# A nanobody interface with a putative pterin-4-alpha-carbinolamine dehydratase

Target, a putative pterin-4-alpha-carbinolamine dehydratase from Pseudomonadota: MSQRYLRMDLSIALGALPQWQAHPTRQALQKRYRFDHFNAAFGFMSRVAMFAEKIDHHPEWSNVYNRVDVVLTTHDAGGVTELDVRMAQFMDEAAAQAGATGLSLPVY

Starting nanobody: QLQLVESGGGLVQAGGSMRLSCAASRNIRNYIVGWHRQAPGKQRELVAKIFFDLTQYADSVKGRFTISRDNTKNTVYLQMNSLKVEDTAVYYCAAHSPRTKTMYWGQGTQVTVSS

This is the structural model for those sequences.
């Protein structure tokens, strides 16, 4: 066990994150957020970006209008670590504060 | 310039309990903090770590040791229960910043478990 970060079993990570799913082809977590409008989506991304910089761990994500698609993985560990789990928790908190309507929507 | 100071070590009988404290000179809420130990003639090993609410334990201490934190005091604790003679070691607190990649170490506190 290393004090830095360790790659986690995806099933253990997902057990802590009931609204997230395994990426279909990568050792990664994925989720889609949906907001009422662009301003809410951009505000959410801005808050996440500030936290990502504090822990030097940044999501792979994209935004189209009111939708934000997210993939979380730790490249130098080759998979999911506690950094990804903490980022996912922060994103869920930030999305709830921004009024996201798709926190529980299934990934397509 | 992060300073870490361990306290709470000492002599304890097997089966007993002890709580170690690691006081930080400034806010460590965004750090991965761990407790390591080094027994005489052994390599230093990580026994517990905490990052926000996420904890992990070495198999040898799982179920007996609990790591926790109090962010209002910039302090991380190691509660050690059901102590065994093989838990005898110098215990070190370490803090790792994911942002700067820097690792900071305390000076260590001796824990001695007598049979």
């Amino acid at each position: 066990m290393s004090q830095r970060y360790l790659r986690m079993d995806l099933s253990i990570a997902l057990g802590a994150l009931p609204q997230w799913q395994a990426h279909p082809t990568r050792q990664a977590l994925q989720k889609r957020y949906r907001f009422d409008h662009f301003n809410a989506a951009f505000g959410f991304m801005s808050r996440v970006a500030m936290f990502a910089e504090k822990i030097d761990h940044h999501p792979e994500w994209s935004n189209v209008y009111n939708r934000v698609d997210v993939v979380l993985t730790t490249h130098d560990a080759g998979g999911v670590t506690e950094l990804d789990v903490r980022m996912a928790q922060f994103m869920d908190e930030a999305a709830a504060q921004a009024g996201a309507t798709g926190l529980s929507l299934p990934v397509y | 310039q992060l300073q870490l100071v361990e306290s709470g070590g000492g002599l304890v009988q097997a089966g007993g309990s002890m709580r170690l404290s690691c006081a930080a000179s400034r806010n460590i809420r965004n750090y991965i903090v761990g407790w390591h130990r080094q027994a005489p003639g052994k390599q230093r090993e990580l026994v517990a770590k905490i990052f926000f609410d996420l904890t992990q334990y070495a198999d040898s201490v799982k179920g007996r040791f609990t790591i926790s934190r109090d962010n209002t005091k910039n302090t991380v604790y190691l509660q050690m229960n059901s102590l065994k003679v093989e838990d005898t070691a110098v215990y070190y607190c370490a803090a790792h910043s994911p942002r700067t990649k820097t690792m900071y170490w305390g000076q260590g506190t001796q824990v001695t478990v007598s049979s």

The site comprised the target's N-terminal loop from M1 to M8, a mostly helical stretch from F51 to D56, and a helix bearing E82, L83, V85, R86 and Q89. The nanobody's CDR2 lay mainly against that helix, its CDR3 reached all three regions, and CDR1 and framework residues also met the N-terminal loop. Numbering runs sequentially along each chain and follows no antibody scheme.

All structures and outcomes here came from computational prediction, and none was measured in a laboratory. Each design was made from, and compared with, the best sequence so far, called the baseline.

## CDR2 and the contacts around target K54

Design 1 carried K49Y in CDR2, and the predicted effect was negative. The lysine had tied two parts of the target together, forming a salt bridge with E82 while hydrogen bonding to the backbone of S2 and R4 and resting against Q3. With tyrosine, no reliable binding pose emerged. A neutral ring probably could not replace the charged amine.

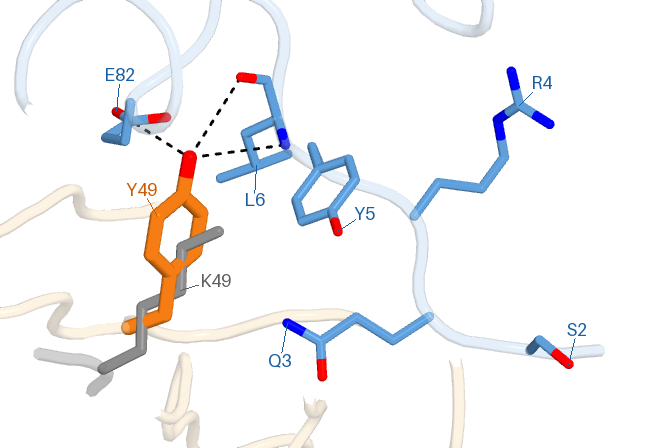
K49Y beside target S2, Q3, R4 and E82, with the old side chain in gray, the new one in orange and target residues in blue. Throughout, dashed lines are the polar contacts of just the one model drawn; some don't hold up in repeat predictions, and the text doesn't count them.

Design 2 combined Y57W in CDR2 with R99F in CDR3, for a strongly negative predicted effect. Binder Y57 had only grazed target M1, whereas R99 had lain against target K54 and D56. The variant could not be placed with confidence. Phenylalanine may have suited those charged neighbours poorly, but the bulkier tryptophan could also have been responsible.

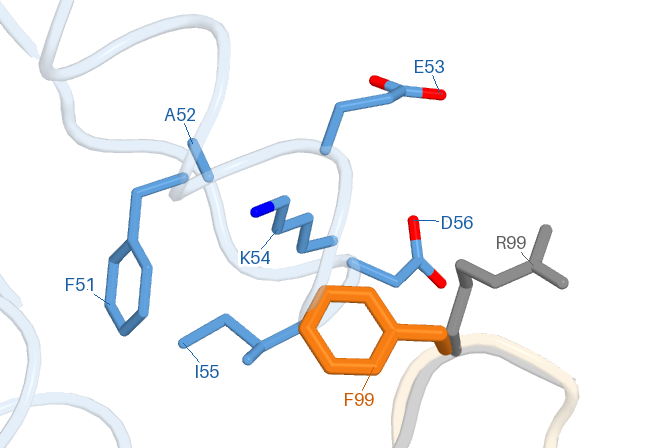
R99F near target K54 and D56, with the variant laid onto the baseline pose.

For design 3, N30R in CDR1, the predicted effect was negative. The asparagine had made marginal contact with target K54 and I55, and arginine left the pose uncertain. Binder R29 already sat close to target K54, so further positive charge may have added repulsion. The starting sequence remained the baseline.

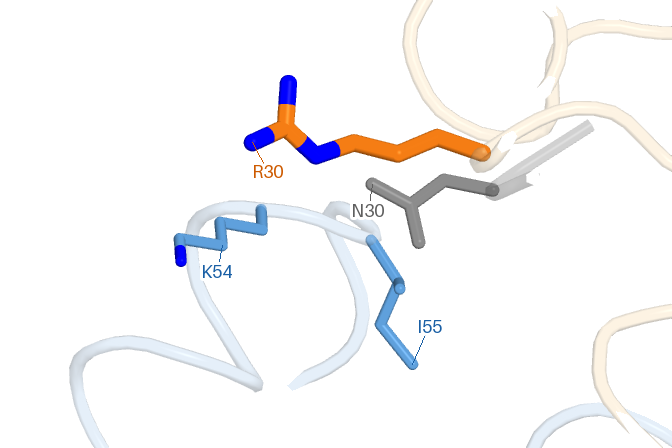
N30R beside target K54 and I55.

Design 4 introduced L54V in CDR2 and had a positive predicted effect. Leucine had contacted target E82 and V85, and valine added R86. Elsewhere, binder N30 settled against target K54, and binder Q56 met target M8 and hydrogen bonded to E82, while binder I32 lost its contacts with target Q3 and R4. The shorter, beta-branched side chain may have let CDR2 sit more comfortably on the helix. This design became the baseline.

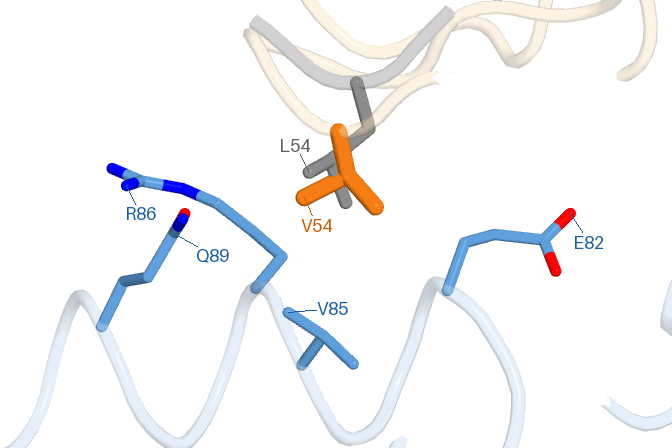
L54V beside target E82, V85, R86 and Q89.

The predicted effect of R99P, the CDR3 mutation in design 5, was negative. In the new baseline, the arginine had hydrogen bonded to the backbone of target E53, whereas proline merely brushed K54 and D56. Binder V54 gained contact with target M8, but binder H96 lost its hold on target Y5. Proline cannot donate a hydrogen bond, and its rigidity may also have reshaped the loop.

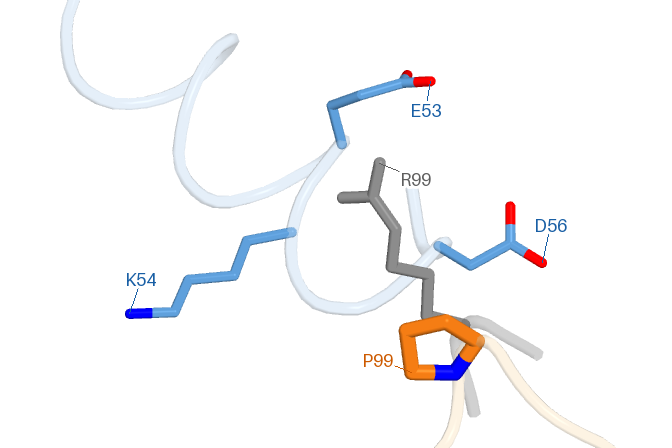
R99P beside target E53, K54 and D56.

## The target's E82 helix and the loop around Y5

In design 6, the CDR2 mutation F51V had a large negative predicted effect. The phenylalanine had bridged the target's helices, touching I55 on one and E82, L83 and R86 on the other. Valine gave no dependable pose. Although hydrophobic, it was probably too short to fill the same space.

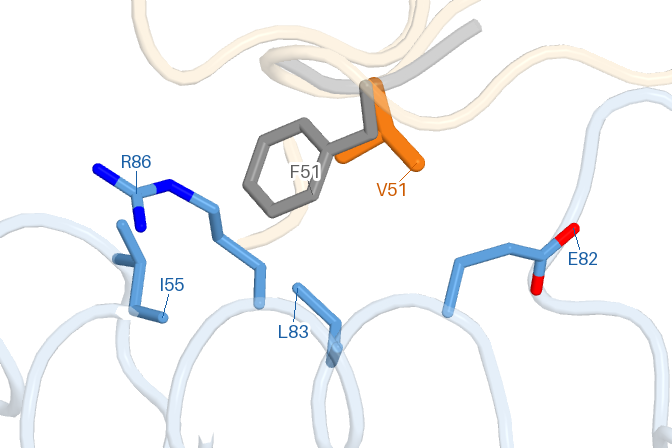
Binder F51V among target I55, E82, L83 and R86.

Design 7 placed H96Y in CDR3, with a negative predicted effect. Tyrosine kept the histidine's packing against target R4 and Y5 but lacked its hydrogen bond to Y5. The bond between binder Q56 and target E82 also disappeared. These losses may have contributed, perhaps because the longer, hydroxyl-tipped side chain shifted the fit without gaining anything in return.

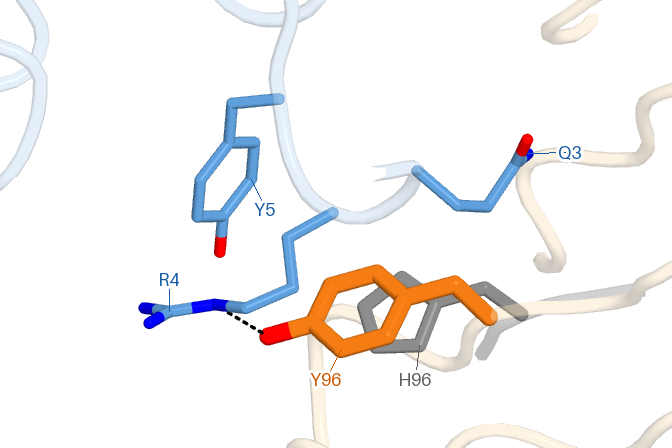
H96Y beside target Q3, R4 and Y5.

Design 8 paired H96F and P98M in CDR3, and the predicted effect was strongly negative. Binder H96 had engaged target R4 and Y5, and P98 had rested on target I55 and L83. The double mutant had no well-defined placement. Flexible methionine may have loosened a loop shaped by proline, although the two mutations could not be judged separately.

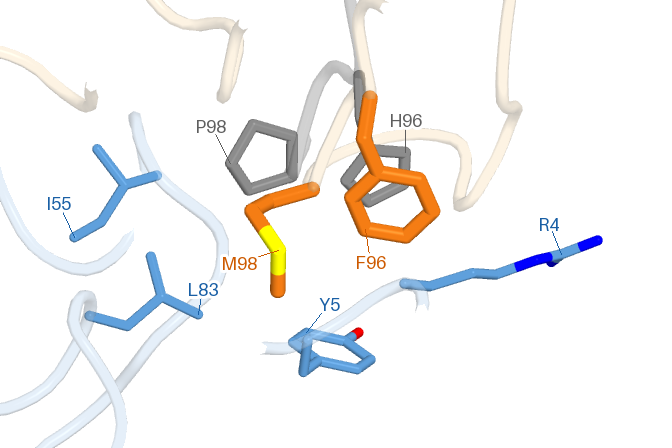
H96F and P98M with target R4, Y5, I55 and L83.

With V54N in CDR2, design 9 showed a large negative predicted effect. Valine had fitted against target E82, V85 and R86, whereas asparagine yielded no convincing complex. Even charged residues offer nonpolar surface along their side chains, and a polar amide was probably costly to bury against this patch.

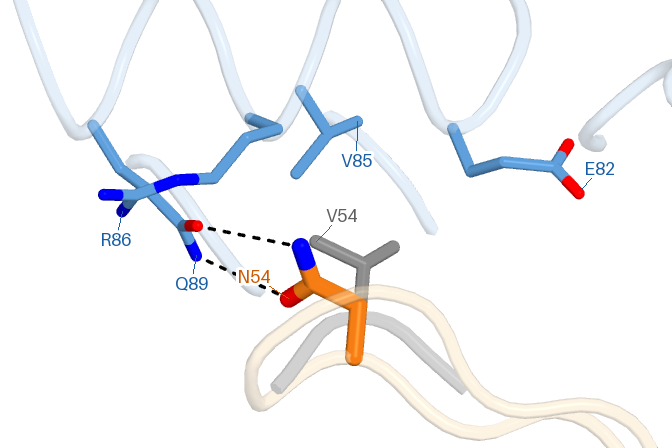
V54N beside target E82, V85, R86 and Q89.

Design 10 joined Q56Y in CDR2 to H96F in CDR3. Its predicted effect was strongly negative. The glutamine had touched target M8 and hydrogen bonded to E82, and the histidine had bonded to target Y5. Replacing both with larger aromatic groups left the pose unresolved. Crowding or lost hydrogen bonds were plausible causes, but neither mutation was isolated. The baseline still carried only L54V.

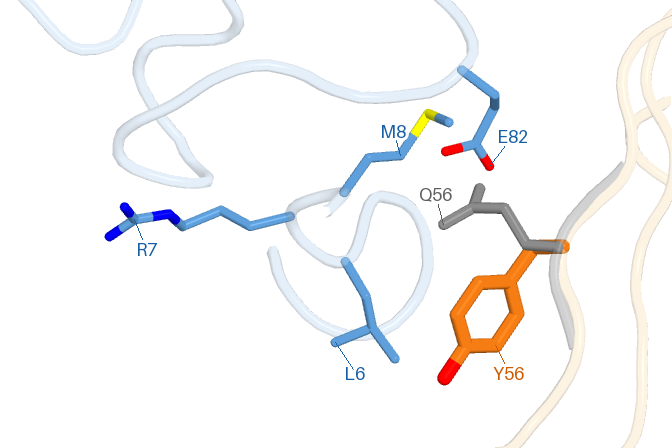
Q56Y near target L6, R7, M8 and E82, with the variant laid onto the baseline pose.

## The base of CDR3 and the hydrophobic face of CDR2

For M103E, the CDR3 mutation in design 11, the predicted effect was positive. Methionine had only skimmed target R4, and glutamate made no persistent target contact, so direct contacts did not explain the gain. Longer-range attraction to R4 was one possibility. The mutation joined L54V in the baseline.

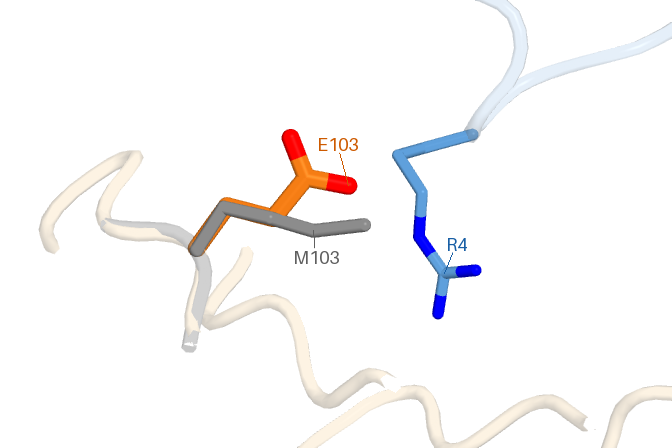
M103E near target R4.

Design 12 combined V54I in CDR2 with E103D in CDR3, to positive predicted effect. Isoleucine kept valine's contacts with target E82, V85 and R86 and extended to Q89. Aspartate formed a salt bridge with target R4, where glutamate had found no steady partner. Meanwhile, binder N30 lost contact with target K54, and binder F51 with target I55. The broader packing, the salt bridge or both may have outweighed these losses, and both mutations entered the baseline.

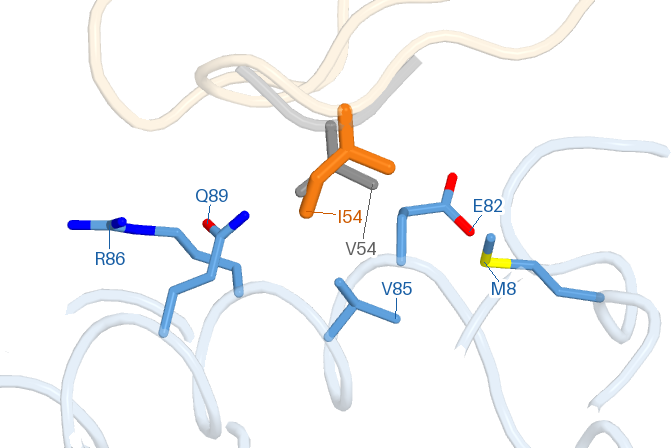
V54I beside target M8, E82, V85, R86 and Q89.

In design 13, F51R in CDR2 and R99S in CDR3 together had a strongly negative predicted effect. Binder F51 had nestled against target E82, L83 and R86, and R99 against target K54. No trustworthy pose was found. Placing a positive charge beside target L83 and R86 was a likely cause, given the sensitivity seen with F51V, although R99S may have contributed.

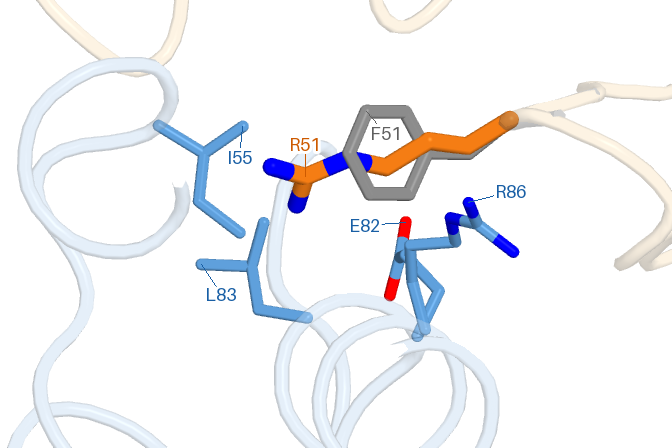
Binder F51R among target I55, E82, L83 and R86, with the variant laid onto the baseline pose.

Design 14 carried F52Q in CDR2, and its predicted effect was large and negative. The ring had lain against the target's own F51 and R86, and with glutamine the nanobody's position became uncertain. A flat aromatic face can pack well on both another ring and an arginine, a fit that a flexible amide probably could not reproduce.

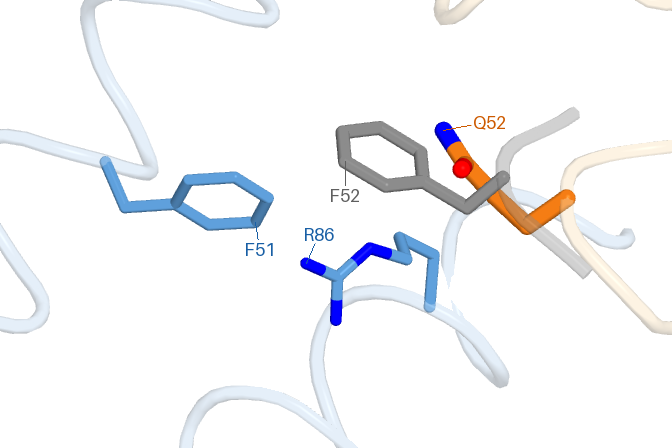
F52Q beside target F51 and R86.

At the same position, F52E gave design 15 a strongly negative predicted effect. Glutamate could in principle have paired with target R86, yet no reliable arrangement replaced the ring's contacts with target F51 and R86. Together with F52Q, this suggested that nonpolar packing mattered more here than complementary charge.

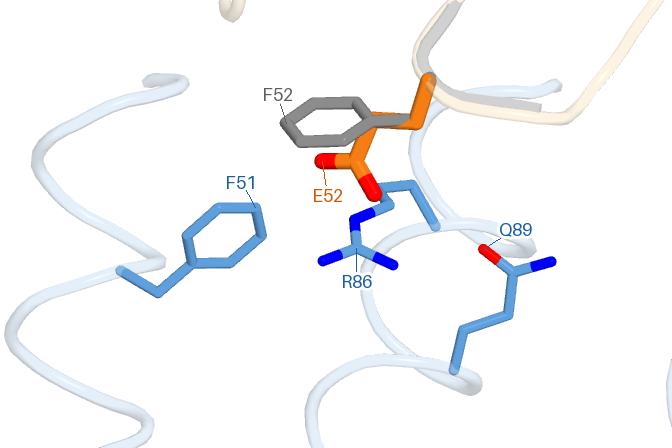
F52E near target F51, R86 and Q89, with the variant laid onto the baseline pose.

## Target Q89 and the N-terminal loop

Design 16 brought together D53Y in CDR2 and D103R in CDR3. The predicted effect was strongly negative. Binder D53 had hydrogen bonded to target Q89, and D103 had formed the salt bridge with target R4. The variant lacked a credible pose. Charge reversal may have repelled R4, and tyrosine may have fitted poorly beside Q89, but their shares could not be separated. Design 12 remained the baseline.

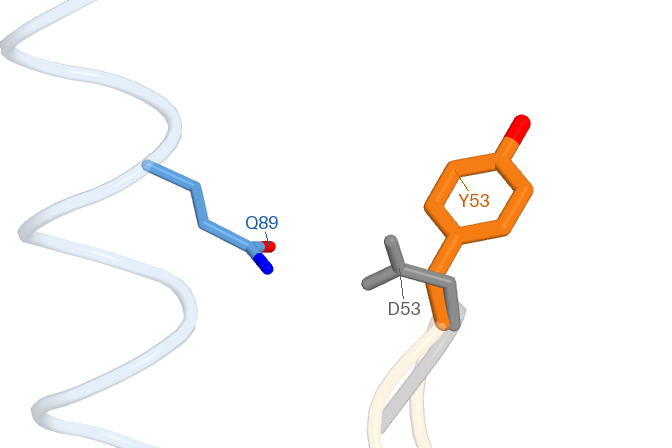
D53Y near target Q89, with the variant laid onto the baseline pose.

Design 17 paired H96F and D103E in CDR3, and the predicted effect was positive. Phenylalanine gave up the histidine's hydrogen bond to target Y5 but kept the packing on R4 and Y5 and added Q3. Glutamate exchanged the salt bridge to target R4 for contact with S2 and Q3 and a hydrogen bond to the Q3 backbone. Binder H36 and the backbone of binder I32 also gained hydrogen bonds to target Q3. Binder F51 regained contact with target I55 as P98 lost it, and binder Q56 lost contact with target M8.

Both mutations were kept. H96F had also appeared in designs 8 and 10, so its value may have depended on the surrounding sequence, or its earlier partners may have caused those declines. It was never tested alone.

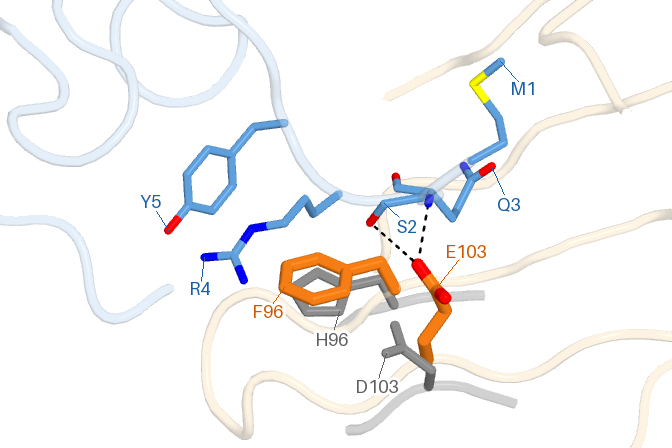
H96F and D103E beside target M1, S2, Q3, R4 and Y5.

## The interface as a whole

Design 17 ranked highest, with a confidently predicted interface. It differed from the start by L54I, H96F and M103E, whose combined predicted effect was strongly positive.

Final nanobody: QLQLVESGGGLVQAGGSMRLSCAASRNIRNYIVGWHRQAPGKQRELVAKIFFDITQYADSVKGRFTISRDNTKNTVYLQMNSLKVEDTAVYYCAAFSPRTKTEYWGQGTQVTVSS

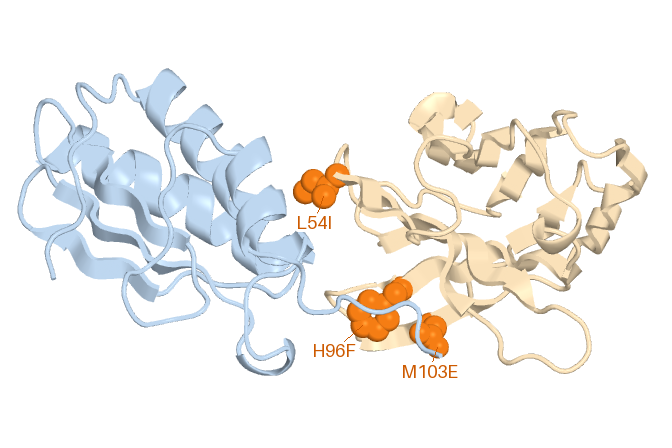
The whole final complex, with the target in pale blue, the binder in pale orange and the side chains that differ from the start as orange spheres.

Against the target's helices, the predictions favored a hydrophobic CDR2 face: phenylalanines at binder positions 51 and 52, and a beta-branched valine or isoleucine at 54. Polar contacts bordered this face in the preferred design, with binder K49 linking target E82 to the N-terminal backbone, Q56 bonding to target E82, and D53 bonding to target Q89. The evidence for positions 53 and 56 came only from paired mutations.

Along the target's N-terminal loop, the predictions favored an acidic residue at binder position 103, and the best combination set glutamate there with phenylalanine at 96. Binder I32, H36 and E103 then all hydrogen bonded to target Q3. The rest of CDR3 kept P98 against target L83, R99 against target K54, and K101, which was never varied, in a salt bridge with target D56.

The predictions argued against shrinking binder F51, putting polar side chains at 52 or 54, and introducing tyrosine at 49 or 96, proline at 99, or arginine at 30. Arginine at 51 or 103 was also suspect, though each was tested only alongside another mutation. Overall, they favored a binder that covered the helices with close-fitting nonpolar side chains and met the neighbouring loops with hydrogen bonds and complementary charge.